# Side-chain changes in a nanobody modelled against a Deinococcus PDZ domain

A tryptophan, with its broad indole ring, sits on a β-strand of the site studied here. The target was a PDZ domain-containing protein from Deinococcus, and the binder was a 119-residue nanobody. All structures and effects on binding below were computed, and none was measured.

Target sequence: MNHRGQLRLLRRHQPGHQGLGTTGAWLEPLRDGRGVRCRMAHKGSPAEQAGLRGGDEIVAIDGADVRDTLFHELRLGAAPGVSSTYRVRRASRELDLTVTRVARPG

Starting nanobody: EVQLVESGGGVVQPGGSLRLSCAASGSISSINTMAWYRQAPGKQRELVALIWDDGETYSADSVKGRFTISRVNAKDTVYLQMNSLRPEDTALYYCYMLEPDGYGTLFYWGQGTLVTVSS

The predicted pose of the binder on its target:
């Protein structure tokens, strides 16, 4: 189901963004295309308010290790109001941060 | 909104070369990450190469030394130079971009360009 939905989404550029909320974090893959790094958390966003910072590596999402998962295979989206708990490596320590999505602007 | 348009695919013999281009159009942030992915018949989509806004790159082990990703920021264009092509490189090649949207991350896929390597 999920792979088929992702394939249909890739064929139809636009539908993947509708109905999704946002944490306000700009997430990107690490240098081998796997894993997740927060490049920045927008001021005033749920991500910033939860304590996420630029430079953080997200090592797990809702208890699932993501360090070896290709970025495009991750299910990073969910509806407004849905929370995710990010386990974050910051320097030499790890933190659990829970971020609740809000409606995307526009 | 952003559109990605790939070009440069085609049929080539083993050992040949092709250069793929992906042009991005629309309102595009200067801070973005672009990539090439491919999907061969009966296989899952895989990352081929990735380039960040600072010019750092990554290439999958299966193409390292043969494929080179590059970009020209002034043109919002990313390229994939494919040398020493093999039959197993036959796939639909997709351009992919991540960029900020002022409140998170957006991602975009092109429709793909077909590369066929056969004798």
């Amino acid at each position: 189901m999920n792979h088929r939905g992702q394939l249909r989404l890739l064929r139809r550029h636009q539908p993947g963004h509708q109905g999704l909320g946002t944490t306000g974090a700009w997430l990107e893959p690490l240098r081998d295309g796997r894993g997740v790094r927060c490049r920045m958390a927008h001021k005033g966003s749920p991500a910033e308010q939860a304590g996420l910072r630029g430079g953080d590596e997200i090592v797990a999402i809702d208890g699932a290790d993501v360090r070896d998962t290709l970025f495009h295979e991750l299910r990073l989206g969910a509806a407004p109001g849905v929370s995710s708990t990010y386990r974050v490596r910051r320097a030499s320590r790890e933190l659990d941060l829970t971020v609740t999505r809000v409606a995307r602007p526009g | 909104e952003v559109q990605l348009v790939e070009s440069g695919g085609g049929v080539v013999q083993p050992g040949g070369s092709l250069r793929l281009s992906c042009a991005a159009s629309g309102s595009i942030s200067s801070i973005n990450t672009m990539a090439w992915y491919r999907q061969a018949p009966g296989k899952q989509r895989e990352l081929v190469a990735l380039i960040w806004d600072d010019g750092e790159t990554y290439s999958a082990d299966s193409v390292k030394g043969r494929f080179t990703i590059s970009r020209v920021n002034a043109k919002d264009t990313v390229y994939l130079q494919m040398n020493s092509l093999r039959p197993e490189d036959t796939a639909l090649y997709y351009c992919y971009m991540l960029e900020p949207d002022g409140y998170g991350t957006l991602f975009y896929w092109g429709q793909g360009t077909l590369v066929t390597v056969s004798s």

Numbering runs sequentially along each chain rather than following an antibody scheme. In the starting model, the nanobody's CDR1 and CDR3 loops met that tryptophan, target Trp26, and CDR2 lay along target Pro29 to Asp32. Each variant was built on, and compared with, the best design so far, called the incumbent.

## 1. Positions 103, 104 and 105

In CDR3, Tyr103 to Gln, Gly104 to Leu and Thr105 to Ile made binding far less likely, by the model. Tyr103 had packed on target Thr22 and Pro105, Gly104 had grazed the stretch from target Thr22 to Trp26, and Thr105 had hydrogen-bonded to the backbone of target Leu27. The variant could not be placed reliably. Crowding at 104 or loss of the threonine hydroxyl may have contributed.

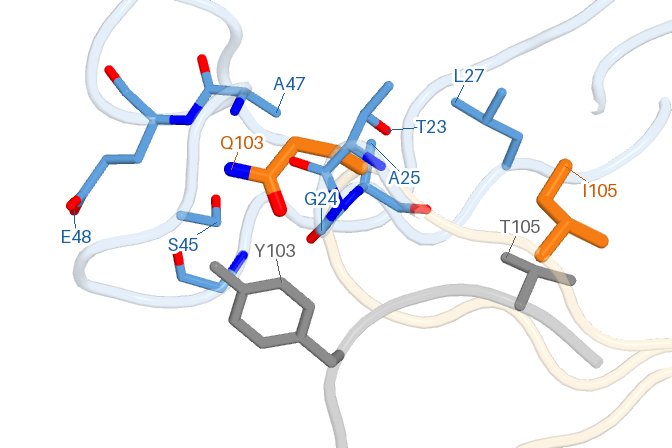
Tyr103 to Gln and Thr105 to Ile, laid onto the earlier pose near target Gly24, Ala25 and Leu27, with old side chains gray, new ones orange and target residues blue. Throughout, dashed lines are the polar contacts of just the one model drawn; the text follows the consensus of the predictions, so the two can differ.

## 2. Positions 31 and 102

Ile31 to Thr in CDR1, with Gly102 to Ser in CDR3, was expected to hurt. Ile31 had packed on target Trp26, which the smaller, more polar threonine only brushed. The backbone hydrogen bond from position 102 to target His42 also disappeared, although nanobody Asp101 formed one instead. Poorer coverage of the indole was one plausible cost.

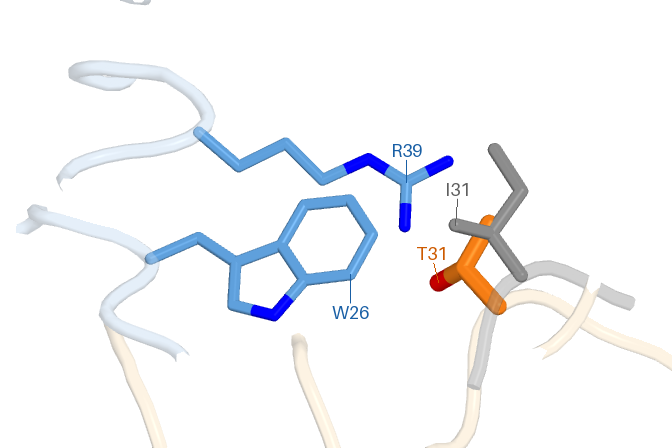
Ile31 to Thr, with target Trp26 and Arg39.

## 3. Positions 100 and 107

The CDR3 changes Pro100 to Ile and Phe107 to Asn left the predicted chance of binding about the same. In a shifted pose, isoleucine packed on target Trp26 as proline had. Asn107 gave up the ring's packing on target His17 but kept the backbone hydrogen bond to it, suggesting that the ring was dispensable.

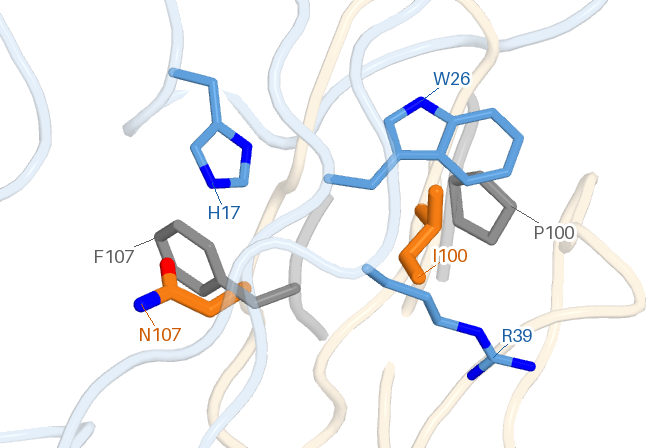
Phe107 to Asn and Pro100 to Ile, with target His17, Trp26 and Arg39.

## 4. Positions 103 and 104

With Tyr103 to Trp and Gly104 to Pro in CDR3, the nanobody was far less likely to bind, by the model. No dependable pose emerged, leaving nothing to compare with the earlier backbone bonds from Tyr103 to target Thr22 and Gly24. Proline restricts backbone angles and might have disrupted a turn that glycine allowed.

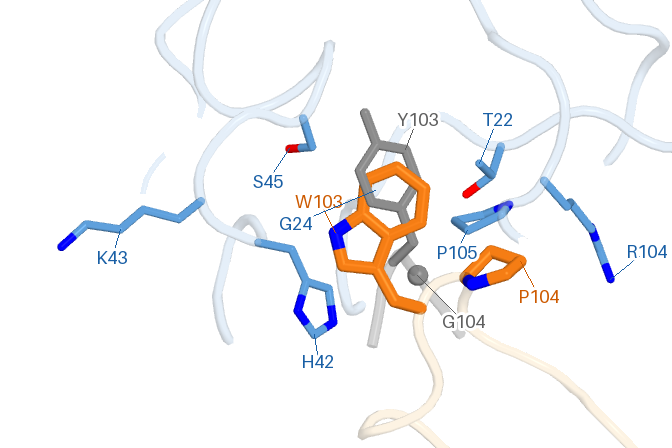
Tyr103 to Trp and Gly104 to Pro, with target Thr22, Gly24, Arg104 and Pro105.

## 5. Positions 96 and 100

Tyr96 to Met and Pro100 to Phe, both in CDR3, were expected neither to help nor to hurt. Tyr96 had only grazed the helical target residues Phe71 and His72, and methionine made no lasting contact. The pose shifted and Phe100 packed on target Glu28 as well as Trp26, but the larger nonpolar surface brought no evident benefit.

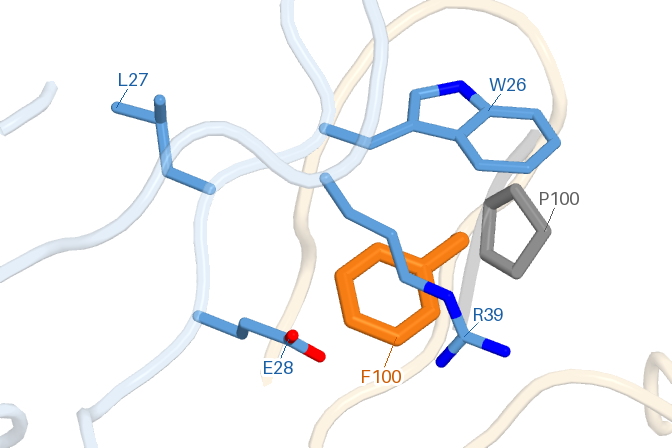
Pro100 to Phe, with target Trp26, Leu27, Glu28 and Arg39.

## 6. Positions 32 and 100

Asn32 to Thr in CDR1 and Pro100 to Asp in CDR3 made binding far more likely, by the model, and this variant became the incumbent. Thr32 packed on target Trp26, which asparagine had scarcely reached. Asp100 retained proline's contact with Trp26 while also packing on and hydrogen-bonding to target His42, a suitable partner for a carboxylate.

The pose shifted too. The backbone of nanobody Gly104 now bonded to target Arg104, and Thr105 paired backbone to backbone with target Ala25. A better-seated CDR3 may explain the gain, which could not be assigned to either change alone.

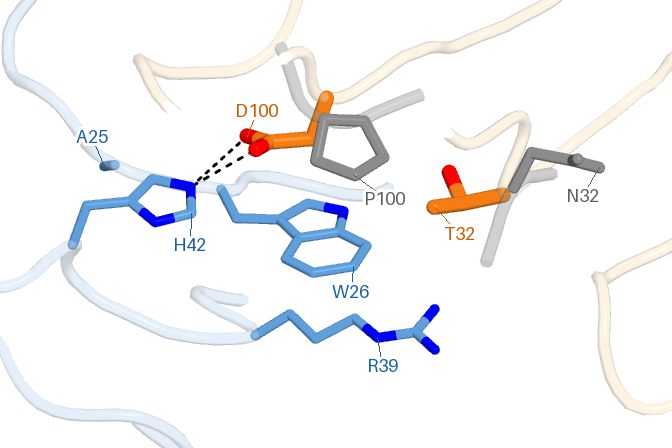
Pro100 to Asp and Asn32 to Thr, with target Ala25, Trp26, Arg39 and His42.

## 7. Positions 53, 103 and 106

Combining Asp53 to Ser in CDR2 with Tyr103 to Arg and Leu106 to Phe in CDR3 had little predicted effect. Serine gave up a salt bridge with target Arg39. Arg103 hydrogen-bonded to the backbone of target Pro105 but brought positive charge close to target Arg104. Phe106 extended leucine's packing to target Thr22, and in the shifted pose nanobody Glu99 formed a salt bridge with target Arg104. Gains and losses may have cancelled.

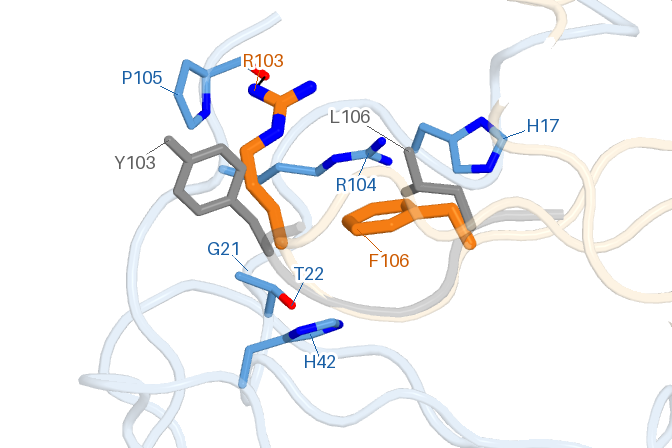
Tyr103 to Arg and Leu106 to Phe, with target His17, Thr22, Arg104 and Pro105.

## 8. Positions 100, 104 and 106

Asp100 to Pro, Gly104 to Pro and Leu106 to Val, all in CDR3, were expected to hurt greatly. The model found no trustworthy arrangement of the complex. The changes removed the carboxylate that had bonded to target His42, stiffened the backbone that had bonded to target Arg104, and shortened the side chain lying against target His17 and Arg104. Any of these could have mattered.

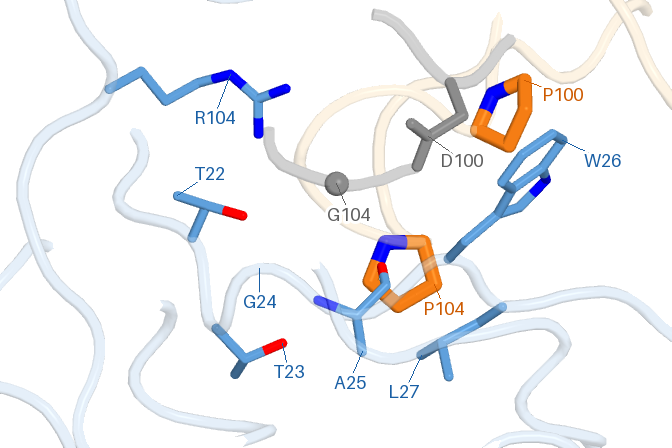
Gly104 to Pro and Asp100 to Pro, laid onto the earlier pose near target Thr22, Gly24, Trp26 and Arg104.

## 9. Positions 52, 96 and 104

A variant carrying Trp52 to Gly in CDR2, plus Tyr96 to Trp and Gly104 to Asp in CDR3, was far less likely to bind, by the model. Trp52 had covered target Pro29, Leu30 and Arg31, and glycine left them without that ring. Trp96 packed on target Phe71 and His72, and Asp104 formed a salt bridge with target Arg104. However, the pose moved, and framework Tyr37 lost its hydrogen bond to target His72 while Leu47 left target Leu70. The new contacts apparently could not repay the losses.

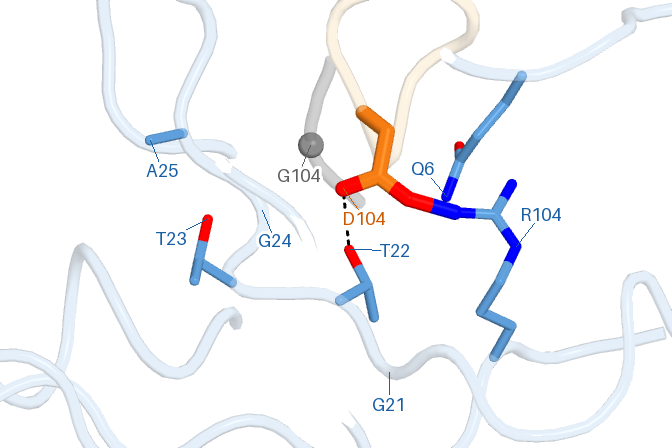
Gly104 to Asp, with target Thr22, Gly24, Ala25 and Arg104.

## 10. Positions 33 and 56

Thr33 to Val in CDR1 and Glu56 to Asp in CDR2 were expected to help, and both were carried forward. Valine packed on target Pro29, which threonine had only brushed, and a methyl in place of a hydroxyl plausibly suited that nonpolar ring. The shorter Asp56 kept the salt bridge with target Arg31. Nanobody Ser30 also came to rest on target Trp26.

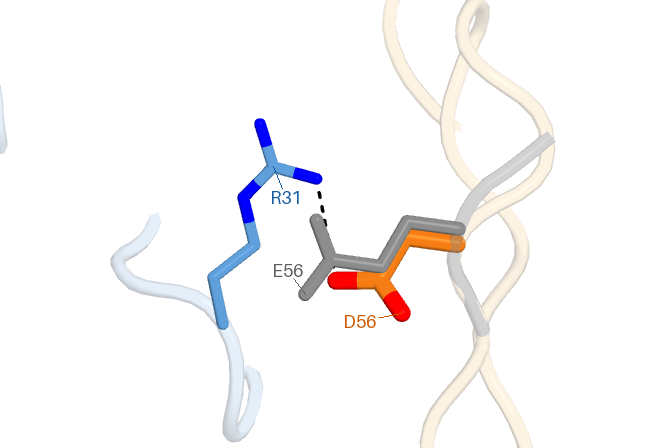
Glu56 to Asp, with target Arg31.

## 11. Positions 54, 102 and 104

Binding became far less likely, by the model, after Asp54 to Phe in CDR2 and Gly102 to Ile and Gly104 to Ala in CDR3. No reliable pose remained. Phenylalanine could not reproduce the salt bridge from Asp54 to target Arg31, and replacing both glycines probably constrained the loop beside target His42 and Arg104.

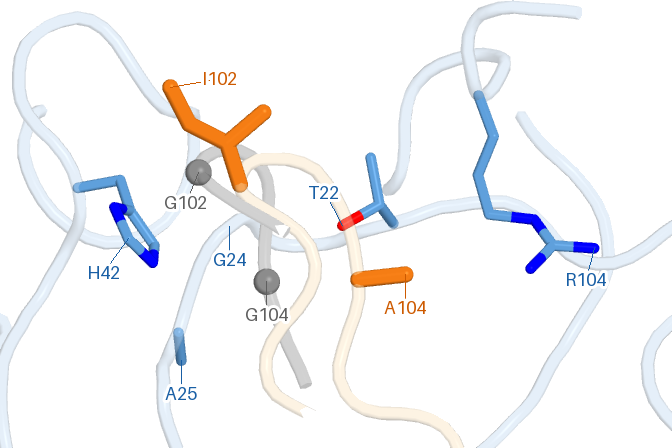
Gly104 to Ala and Gly102 to Ile, with target Thr22, Gly24, His42 and Arg104.

## 12. Positions 57 and 107

Thr57 to Ser in CDR2 and Phe107 to Asp in CDR3 left the nanobody about as likely to bind, by the model. Neither residue at 57 held a steady target contact. Asp107 preserved the hydrogen bond to target His17, as was reasonable for a bond made through the nanobody backbone.

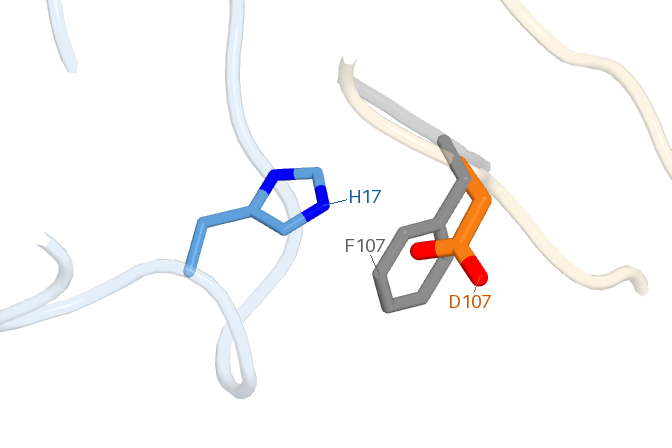
Phe107 to Asp, with target His17.

## 13. Positions 58 and 98

No appreciable difference was predicted for Tyr58 to Leu in CDR2 with Leu98 to Ile in CDR3. Leu58 still packed on target Asp32, and Ile98 still packed on target Pro29 and Phe71. Both sites seemed to accept a different hydrophobic shape.

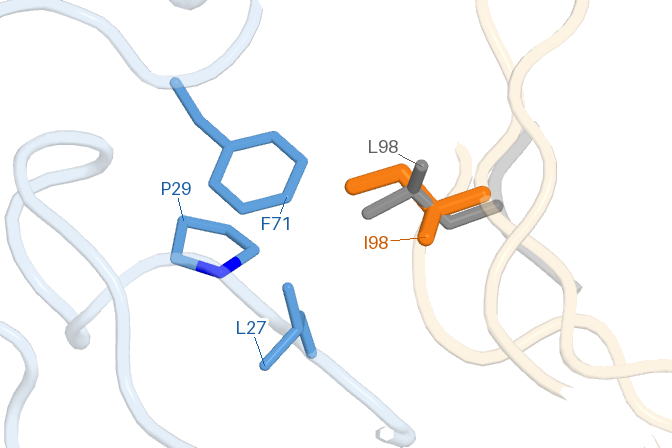
Leu98 to Ile, with target Leu27, Pro29 and Phe71.

## 14. Positions 53, 58 and 103

Asp53 to Gly and Tyr58 to Ala in CDR2, with Tyr103 to Trp in CDR3, were expected to make little difference. The salt bridges from position 53 to target Arg39 and from Asp54 to target Arg31 were lost, and Ala58 only skimmed target Asp32. The contacts did not explain why this cost so little. Trp103 kept the backbone bond to target Thr22 and the packing on target Pro105, which cast suspicion on Pro104 in variant 4.

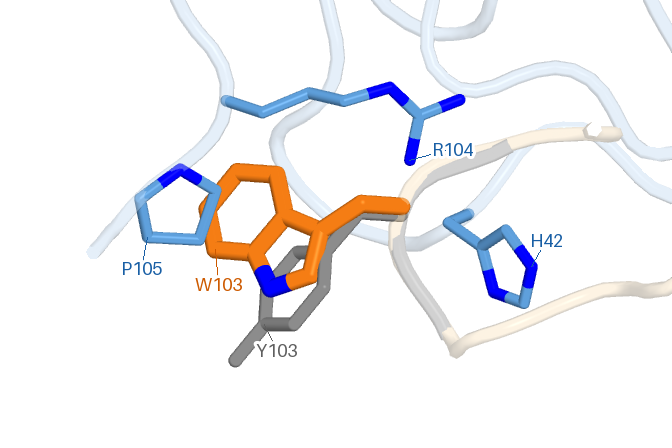
Tyr103 to Trp, with target His42, Arg104 and Pro105.

## 15. Positions 56 and 104

By the model, Asp56 to Ser in CDR2 and Gly104 to Ser in CDR3 made binding less likely. The salt bridge from position 56 to target Arg31 became a neutral hydrogen bond. Ser104 lost glycine's backbone bond to target Arg104, and nanobody Thr105 lost its backbone pairing with target Ala25. Even a small side chain at 104 may have unsettled the loop, although the lost charge could also have contributed.

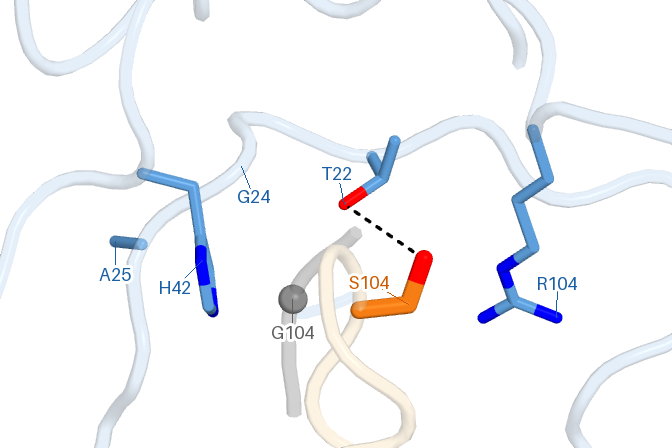
Gly104 to Ser, with target Thr22, Gly24, Ala25 and Arg104.

## 16. Positions 32 and 106

Thr32 to Val in CDR1, together with Leu106 to Thr in CDR3, was expected to hurt. In the incumbent, Thr32 hydrogen-bonded to target Trp26 and packed on Glu28, whereas valine, lacking the hydroxyl, merely packed on Trp26. Thr106 gained a hydrogen bond to target His17 but no longer packed on target Arg104. The hydroxyl at 32, the reach of leucine, or both may have been needed.

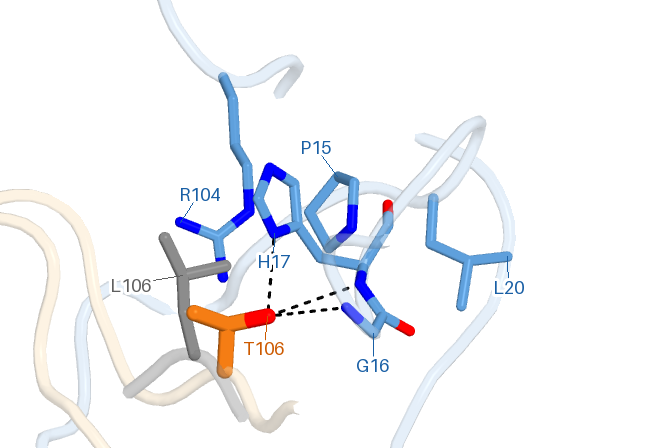
Leu106 to Thr, with target His17, Leu20 and Arg104.

## 17. Positions 57, 99 and 107

Thr57 to Ser in CDR2, with Glu99 to Ile and Phe107 to Asp in CDR3, made binding more likely, by the model, and gave a new incumbent. Variant 12 had carried the changes at 57 and 107 without benefit, so the difference pointed to Ile99, at least in their company. Position 99 had no steady target contact before or after, and Asp107 kept the backbone bond to target His17. The contacts therefore offered no explanation, though an effect on loop shape was conceivable.

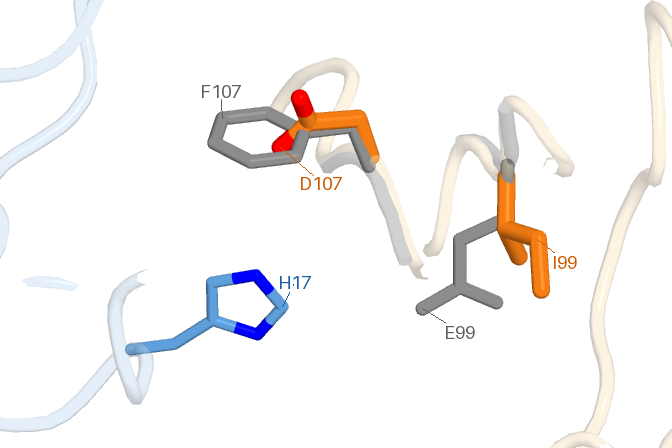
Phe107 to Asp and Glu99 to Ile, with target His17.

## The resulting design

Variant 17 was the best design overall. It was far more likely to bind than the starting nanobody, by the model, and its interface was predicted with confidence. It carried Thr32 and Asp100 from variant 6, Val33 and Asp56 from variant 10, and its own Ser57, Ile99 and Asp107.

Final nanobody: EVQLVESGGGVVQPGGSLRLSCAASGSISSITVMAWYRQAPGKQRELVALIWDDGDSYSADSVKGRFTISRVNAKDTVYLQMNSLRPEDTALYYCYMLIDDGYGTLDYWGQGTLVTVSS

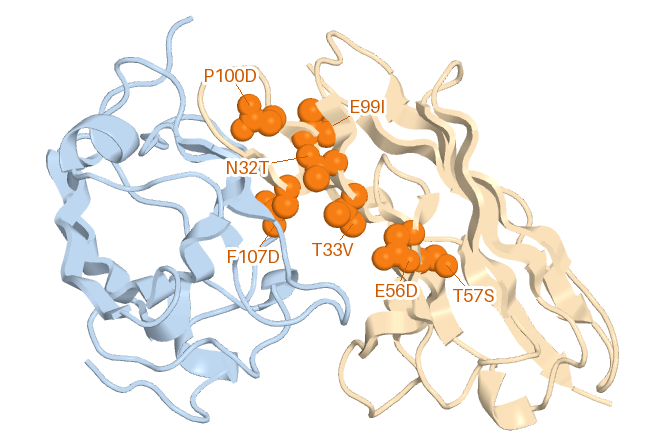
The whole final complex, with the target pale blue, the nanobody pale orange and side chains that differ from the start as orange spheres.

## What the predictions favor

Around target Trp26, the predictions favored compact polar residues that both packed and hydrogen-bonded: nanobody Thr32, and Asp100 reaching to target His42. Along target Pro29 to Arg31, they favored nonpolar cover from Val33, Trp52 and Leu98, with acidic residues at 54 and 56 facing the arginine. Framework Tyr37, Leu47 and Trp109 held the patch around target Leu70 and His72.

CDR3 bonded largely through its backbone, to target His17, Thr22, Ala25 and Arg104. The preferred loop had a large side chain at 103, glycine at 104, threonine at 105 and a sizeable hydrophobic residue at 106. Isoleucine was preferred to glutamate at 99, while positions 53, 58 and 107 were tolerant.

The chief thing to avoid was replacing nanobody Gly104: every such variant was predicted to be worse, although each carried other changes. Replacing Gly102, removing the Trp52 ring, shortening Ile31 or Leu106, and neutralizing Asp56 also appeared only in poorer variants, with the same caveat.